Target, a tetratricopeptide repeat protein from Bacteroides sp. 224 (possibly a single domain of it): NNAAALLISNEEYQTARRLLEKVSPQSPSVWNNLGVIALQLGELDKAEELLNQAALVGLKEAVHNLEEVKKKREDDKKLKIEN

Starting design, a 66-residue minibinder: SSKVARLFQLVYFIALLFAEQNPEDSGEFLKEAEEYGRKFSKLSEDEKEALAKGFLKDVKDFVDSN

Predicted structure:
Amino acid sequence: NNAAALLISNEEYQTARRLLEKVSPQSPSVWNNLGVIALQLGELDKAEELLNQAALVGLKEAVHNLEEVKKKREDDKKLKIEN
Amino acid sequence: SSKVARLFQLVYFIALLFAEQNPEDSGEFLKEAEEYGRKFSKLSEDEKEALAKGFLKDVKDFVDSN
Repeated sequence: NNAAALLISNEEYQTARRLLEKVSPQSPSVWNNLGVIALQLGELDKAEELLNQAALVGLKEAVHNLEEVKKKREDDKKLKIEN
Repeated sequence: SSKVARLFQLVYFIALLFAEQNPEDSGEFLKEAEEYGRKFSKLSEDEKEALAKGFLKDVKDFVDSN
């Protein structure tokens, strides 16, 4: 019933990361998109580093994505405390 | 849903970047990518996941072949 969302795995995001790194290493949009990939993979420190790079040059999308990293850190803390 | 849509957008971004870097070899590839985009918005959620995985594979195969 709900298998569709569960079928998108970390493998697909890892493949996307490899391809993105191969085709274009250096721009704010690439840093932002690598940061989003890291976020989807749960690599919060890496996500923040990449998203900060893009945000420093004014990319507003990266600023919004940083709020998502902050929420994920808070949600992870909440689960850790409750367990 | 959100995870599927984000993957699709990332794959589309990758396809456009690769085509920009390889303009003479990418004309048919870009047409294929545009068709994926038109299909994606019209599909059910189950179909969207299958399309996104297929698009990723096609982009991977094209990038890895060039």

The site is a largely helical face of the target, with a nonpolar stretch formed by Ala16, Leu19, Leu20 and Val23. Leu7, Ile8, Glu12 and Tyr13 lie toward one end, and Asn33, Ile37 and Gln40 run along one side. The binder meets this face with its first and third helices.

None of these binders has been made or tested, so all structures and binding effects are predictions. Each step modifies the best design so far, which I call the reference, and is compared with it.

Step 1, L10W/L56A, ranks far worse than the starting design. In the reference, binder Leu10 in helix 1 rests against target Tyr13, Asn33 and Ile37, while Leu56 in helix 3 lies on target Glu12 and Thr15. The variant yields no reliable model of the complex. Tryptophan may be too bulky or alanine too small, but the two effects cannot be separated.

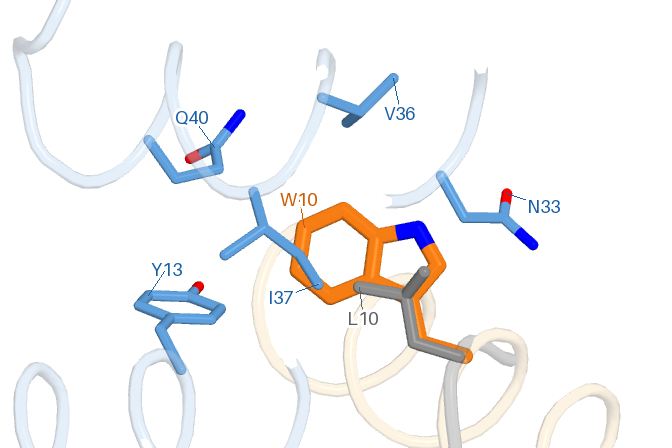
L10W near target Tyr13, Asn33 and Ile37, with the old side chain in gray, the new one in orange and target residues in blue. Here and below, any dashes link polar atoms that lie close in one sampled model; the text counts only contacts that most of the models share.

Step 2 is Q21H, and predicted binding is essentially unchanged. Binder Gln21 in helix 1 hydrogen-bonds to the backbone of target Val23, whereas histidine leans on target Pro25. This looks like an even trade, and glutamine stays.

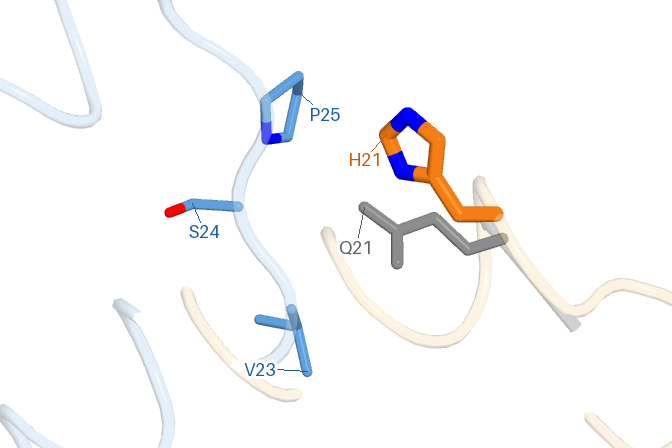
Q21H beside target Val23, Ser24 and Pro25.

In step 3, F18Y/V63E is predicted to be very harmful. Binder Phe18 in helix 1 touches target Val23, and Val63 in helix 3 covers target Leu19, Lys22 and Val23. The variant cannot be placed on the target with confidence. Both changes bring polar groups to a mostly greasy patch, which may be the problem, though either could be responsible.

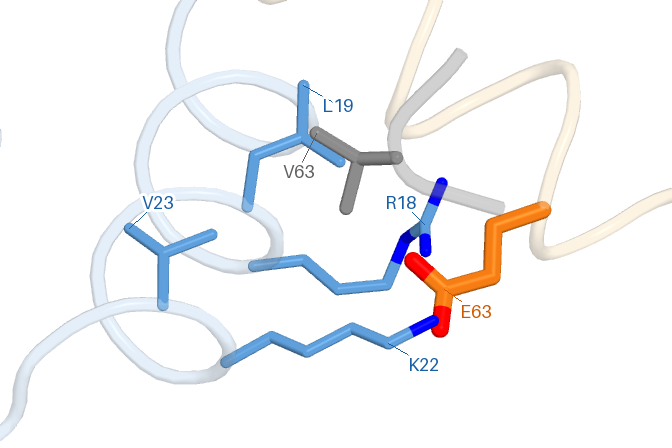
V63E laid onto the earlier design's pose, with target Arg18, Leu19, Lys22 and Val23.

Step 4, R6V, scores about level with the reference. Binder Arg6 in helix 1 gives up a salt bridge to target Glu68, and valine contacts target Gln40 instead. The binder also loses hydrogen bonds from Leu7 and Glu49 and the contact of Lys3 with target Ile8. The salt bridge seems dispensable, but the change is not kept.

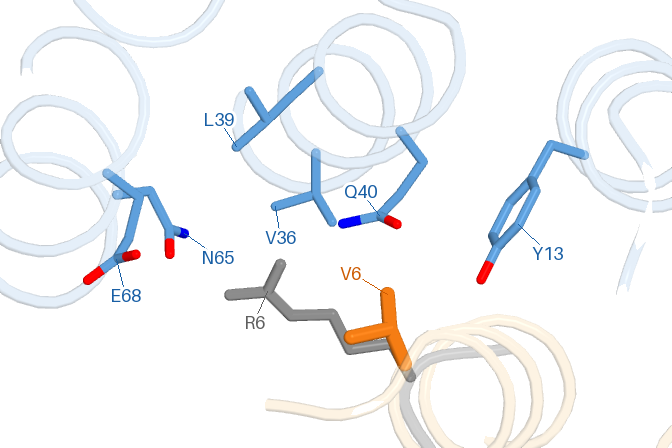
R6V among target Tyr13, Gln40 and Glu68.

With E49V in step 5, predicted binding is improved. Binder Glu49 in helix 3 lies against target Leu7 and Ile8 and hydrogen-bonds to the Ile8 backbone. Valine gives up that bond, keeps both neighbors and adds target Leu6, while binder Arg6 gains contact with target Gln40. A nonpolar side chain probably suits this cluster better than a carboxylate, which is costly to pull out of water. E49V joins the reference.

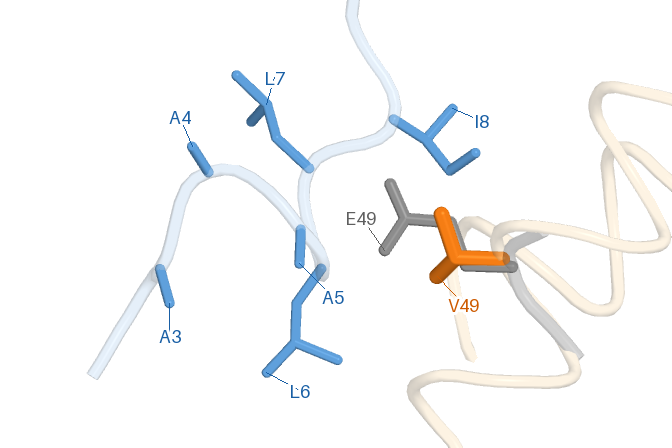
E49V against target Leu6, Leu7 and Ile8.

Step 6, D64N, is predicted to be harmless. The salt bridge from binder Asp64, at the end of helix 3, to target Lys22 becomes a neutral hydrogen bond. The charge apparently adds little here, and with nothing gained, aspartate remains.

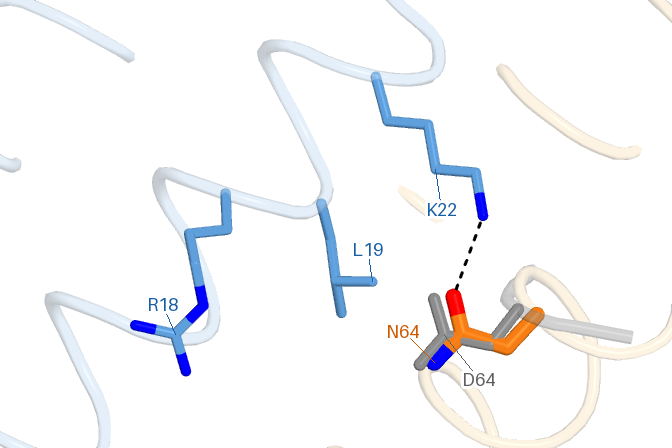
D64N near target Arg18, Leu19 and Lys22.

K60R, in step 7, ranks about the same as the reference and is not adopted. Lysine and arginine at this helix 3 position both lie on target Leu19, and both hold a positive charge near target Arg18. The swap leaves any repulsion in place.

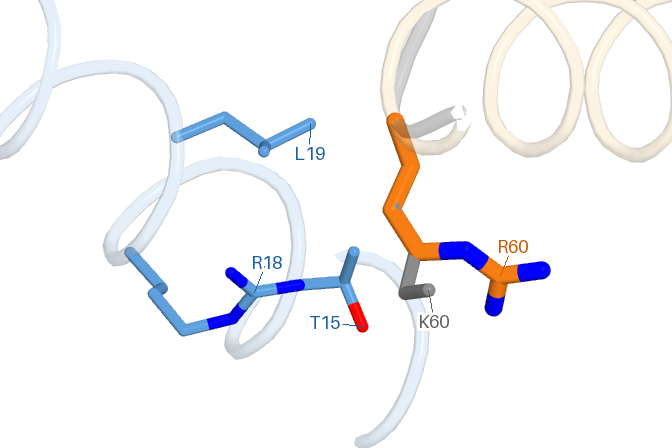
K60R alongside target Thr15, Arg18 and Leu19.

Step 8, L10M, is inferior by the score. Methionine retains target Asn33 and Ile37 and reaches Val36, but it leaves target Tyr13, and binder Arg6 slips off target Gln40. Since both side chains are nonpolar, shape is the likely issue: branched leucine seems to fill this space better than a flexible, straight chain.

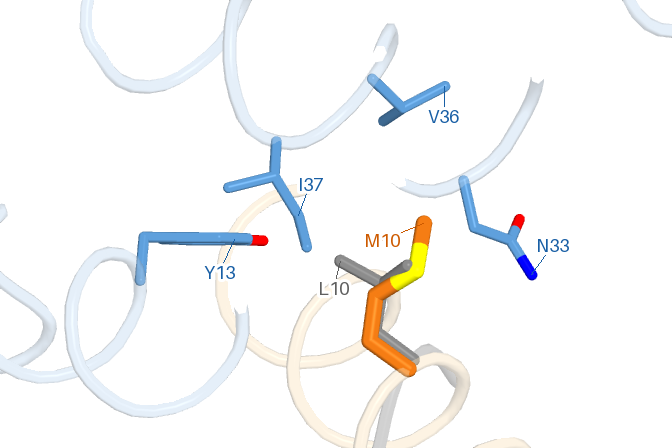
L10M among target Tyr13, Asn33, Val36 and Ile37.

In step 9, I14L scores below the reference. Both isomers at this helix 1 position contact target Ala16, Leu19 and Leu20, so the immediate partners do not explain it. Elsewhere, binder Phe18 gains target Leu19, but Arg6 loses target Val36 and Gln40, and Val63 loses target Val23. Moving the branch point may subtly alter how the binder sits.

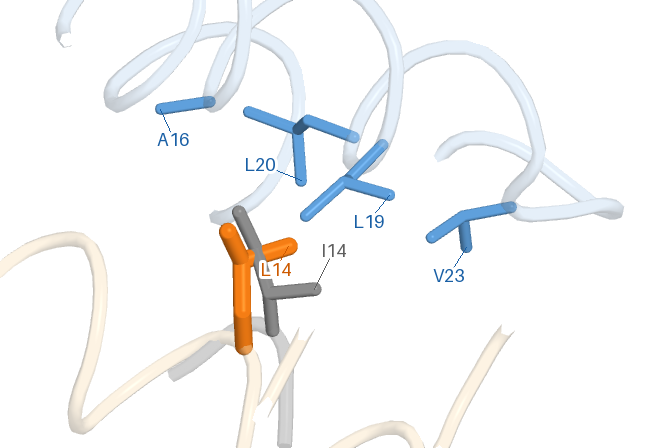
I14L facing target Ala16, Leu19, Leu20 and Val23.

Step 10 brings F13N, and predicted binding is reduced. The ring of binder Phe13 in helix 1 spans target Leu20, Ser29, Val30 and Asn33, whereas asparagine only grazes Asn33. Binder Leu17 also leaves target Val23, and the backbone of binder Leu7 loses its hydrogen bond to target Tyr13. A small polar residue presumably leaves this partly nonpolar surface uncovered.

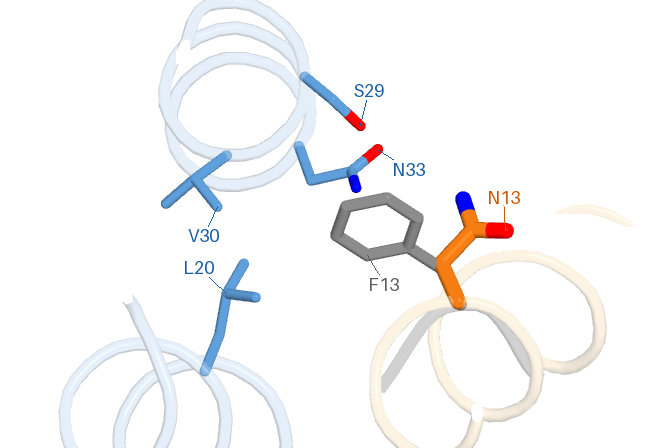
F13N with target Leu20, Ser29, Val30 and Asn33.

Step 11, L10A/L56M, ranks far worse. Alanine at binder position 10 loses target Tyr13 and hardly reaches Asn33 and Ile37, while Met56 keeps leucine's partners, target Glu12 and Thr15. The gap at position 10 is the more plausible cause, given its sensitivity in step 8, but L56M is never tried alone.

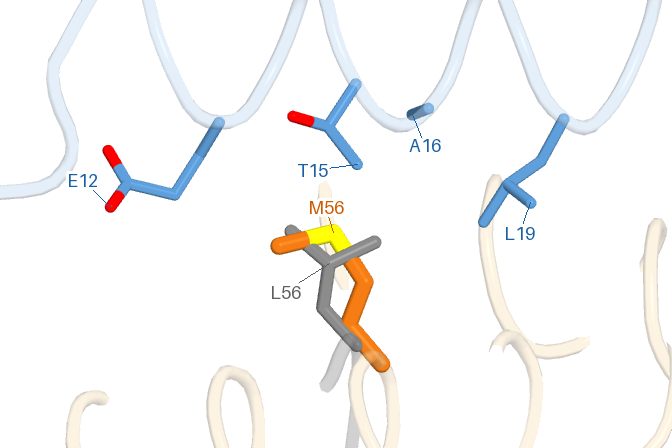
L56M next to target Glu12, Thr15, Ala16 and Leu19.

V4R/V63A, in step 12, scores far below the reference. Binder Val4 in helix 1 contacts target Ile8, whereas arginine merely brushes target Ala5. Ala63 loses target Lys22 and Val23 and keeps only faint contact with Leu19. Among other shifts, binder Val49 leaves target Ile8, and Lys53 loses its hydrogen bond to the backbone of target Leu7. Nonpolar contact thins at both ends of the interface, so both changes may contribute.

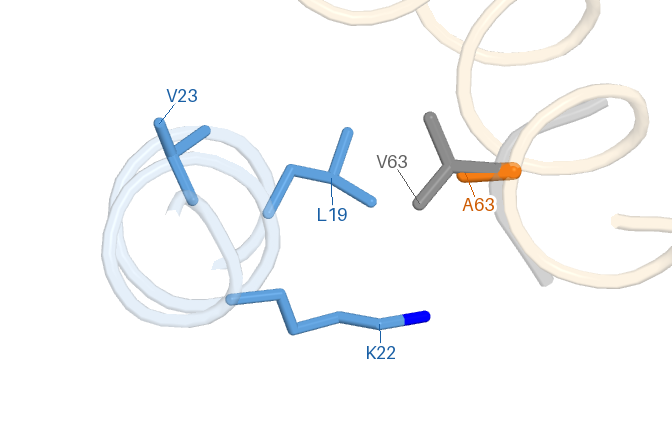
V63A opposite target Leu19, Lys22 and Val23.

Step 13 combines R6V/D64Q, and predicted binding is about unchanged. Binder Val6 keeps target Gln40 but drops Val36 and the Glu68 salt bridge, while Gln64 scarcely meets target Lys22. Binder Lys3 and Leu7 also lose some contact with target Tyr13. As in steps 4 and 6, neither salt bridge seems essential. The reference stays as it is.

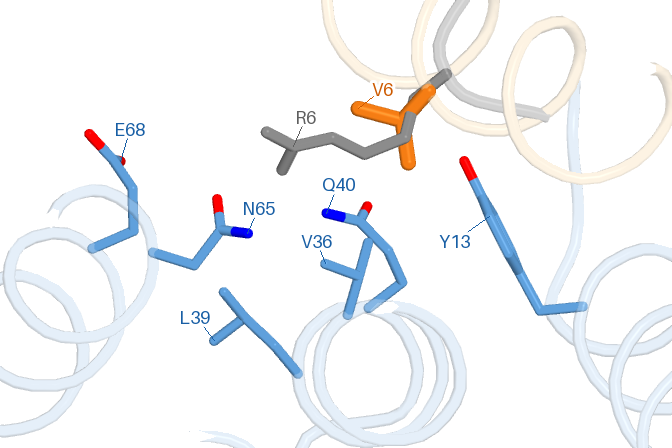
R6V with target Val36, Gln40 and Glu68.

In step 14, F13L is predicted to be harmful. Leucine holds on to target Asn33 but falls short of Leu20, Ser29 and Val30, and binder Arg6 loses target Val36 and Gln40. Read with F13N, this suggests that being nonpolar is not enough: the position seems to need the breadth of the aromatic ring.

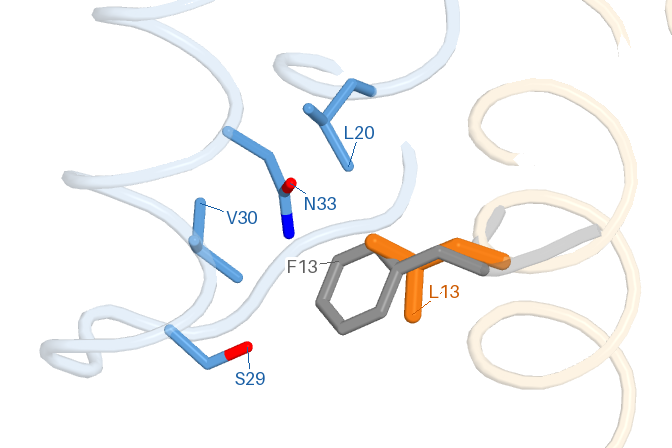
F13L near target Leu20, Ser29, Val30 and Asn33.

Step 15, R6I, is superior by the score. Isoleucine contacts target Gln40 and gives up Val36 and the Glu68 salt bridge. Binder Lys3 no longer rests on target Tyr13, and the backbone hydrogen bond from binder Leu7 to that tyrosine goes too. Valine shows much the same pattern without a gain, so the contacts do not explain the difference, though isoleucine's extra carbon may bury more surface. The reference now carries R6I and E49V.

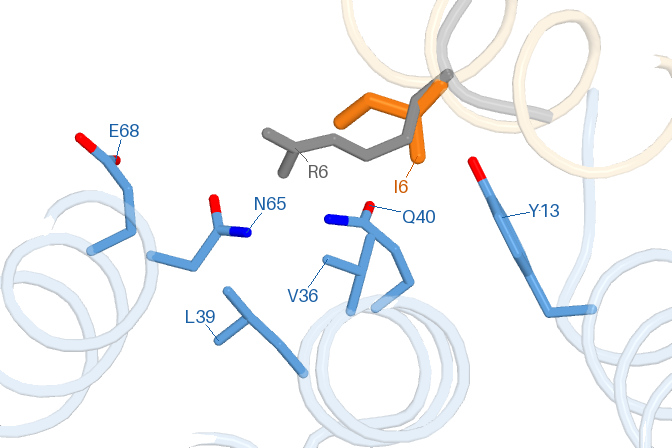
R6I beside target Tyr13, Val36, Gln40 and Glu68.

L7F, in step 16, ranks worse. Phenylalanine at this helix 1 position has the same partners as leucine, target Ile8, Glu12 and Tyr13. Binder Leu56 gains target Ala16, but Leu10 and the backbone of Lys3 disengage from target Tyr13, and Ile6 leaves target Gln40. The larger ring probably pushes its neighbors out of position.

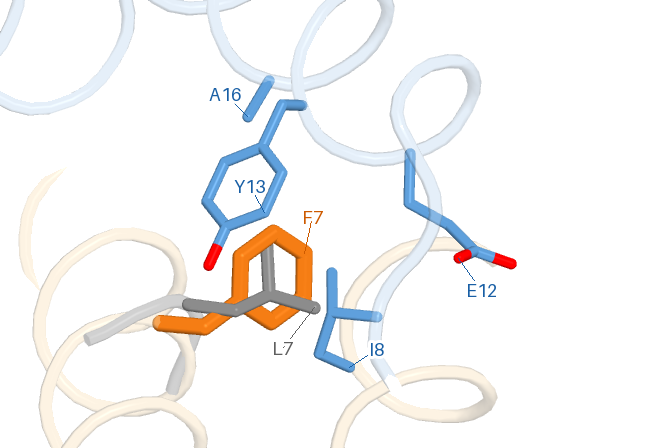
L7F against target Ile8, Glu12, Tyr13 and Ala16.

With I6N/V49I in step 17, predicted binding is sharply reduced. Binder Asn6 only skims target Tyr13 and Gln40. Ile49 keeps target Leu6 and Leu7 and adds Ile8, and binder Lys3 and Leu7 recover contacts with target Tyr13. Losing the packing at position 6 is a reasonable suspect, but crowding by Ile49 cannot be excluded.

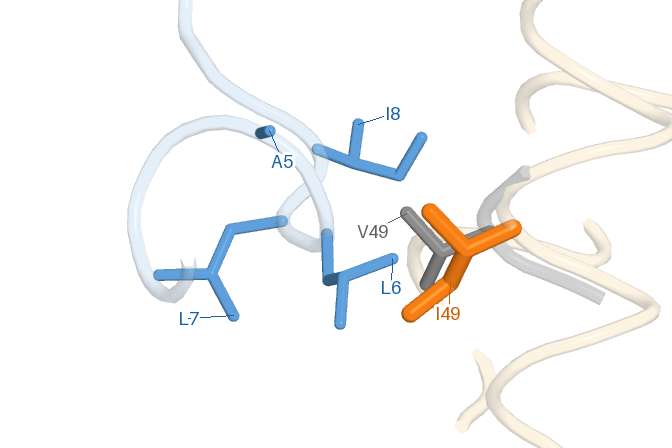
V49I next to target Ala5, Leu6, Leu7 and Ile8.

Step 18, L7R, is far inferior by the score. Arginine forms a salt bridge with target Glu12 and still touches Tyr13, but it abandons target Ile8. Binder Val4 also loses Ile8, and Val49 leaves target Leu6 and Leu7. The new charge pair apparently cannot make up for disrupting this nonpolar cluster.

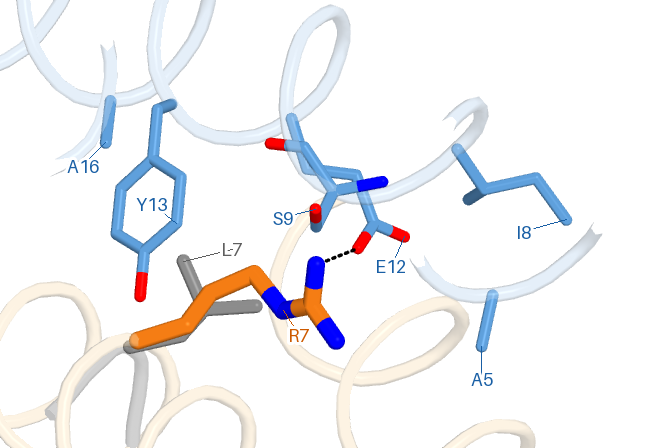
L7R among target Ile8, Glu12 and Tyr13.

In step 19, K3R/V63H scores above the reference. Binder Lys3 in helix 1 hydrogen-bonds to target Gln40 and, through its own backbone, to target Tyr13. Arginine keeps these bonds, rests on Tyr13, and adds hydrogen bonds to target Asn10 and the backbones of target Ile8 and Gln40. His63 retains target Leu19 and Lys22 but not Val23.

Binder Ile6, Phe18 and Leu56 also gain target Tyr13, Leu19 and Ala16 respectively, while contacts around target Val23 and Pro25 thin out. Arginine's forked tip, able to donate several hydrogen bonds at once, is an appealing explanation, but neither change is tested separately. Both are kept.

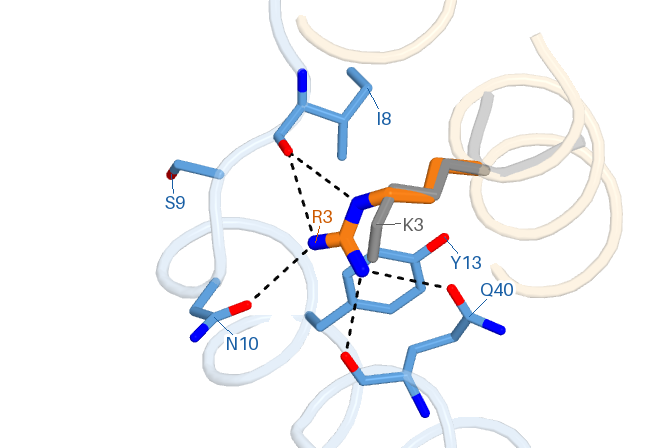
K3R with target Ile8, Ser9, Asn10, Tyr13 and Gln40.

The best design overall is K3R/R6I/E49V/V63H, which ranks far better than the start and has a confidently predicted interface. Its sequence is: SSRVAILFQLVYFIALLFAEQNPEDSGEFLKEAEEYGRKFSKLSEDEKVALAKGFLKDVKDFHDSN

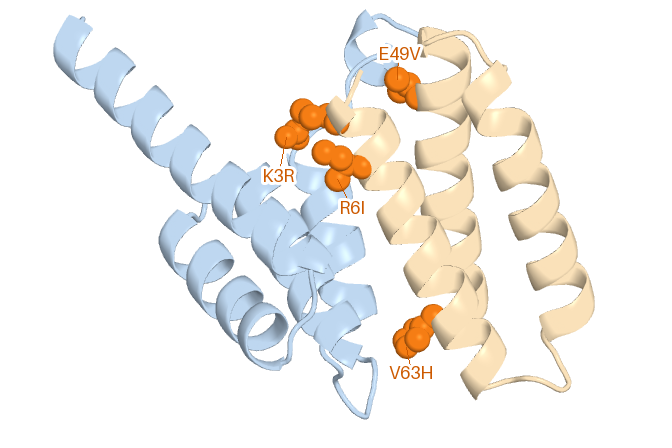
The final complex, with the target in pale blue, the binder in pale orange and side chains that differ from the start as orange spheres.

For this target, the predictions favor a closely fitted nonpolar face on binder helix 1. That means Leu7 against target Ile8 and Tyr13, Leu10 against target Tyr13 and Ile37, Phe13 across target Leu20 and Val30, and Ile14 over target Ala16, Leu19 and Leu20. Even conservative replacements at these positions rank worse.

Around that core, they favor branched nonpolar side chains in place of charged ones: isoleucine at binder position 6, by target Tyr13 and Gln40, and valine at 49, by target Leu6 and Ile8. Arg3, hydrogen-bonding around target Asn10 and Gln40, and His63, lying on target Leu19 and Lys22, are supported only as a pair. Binder positions 21, 60 and 64 tolerate the similar residues tried.

The predictions argue against shrinking the core side chains, adding bulk at binder position 7, or trading nonpolar packing for a salt bridge. Paired changes also suggest caution about alanine or glutamate at binder position 63 and about disturbing Val4, Phe18 and Leu56.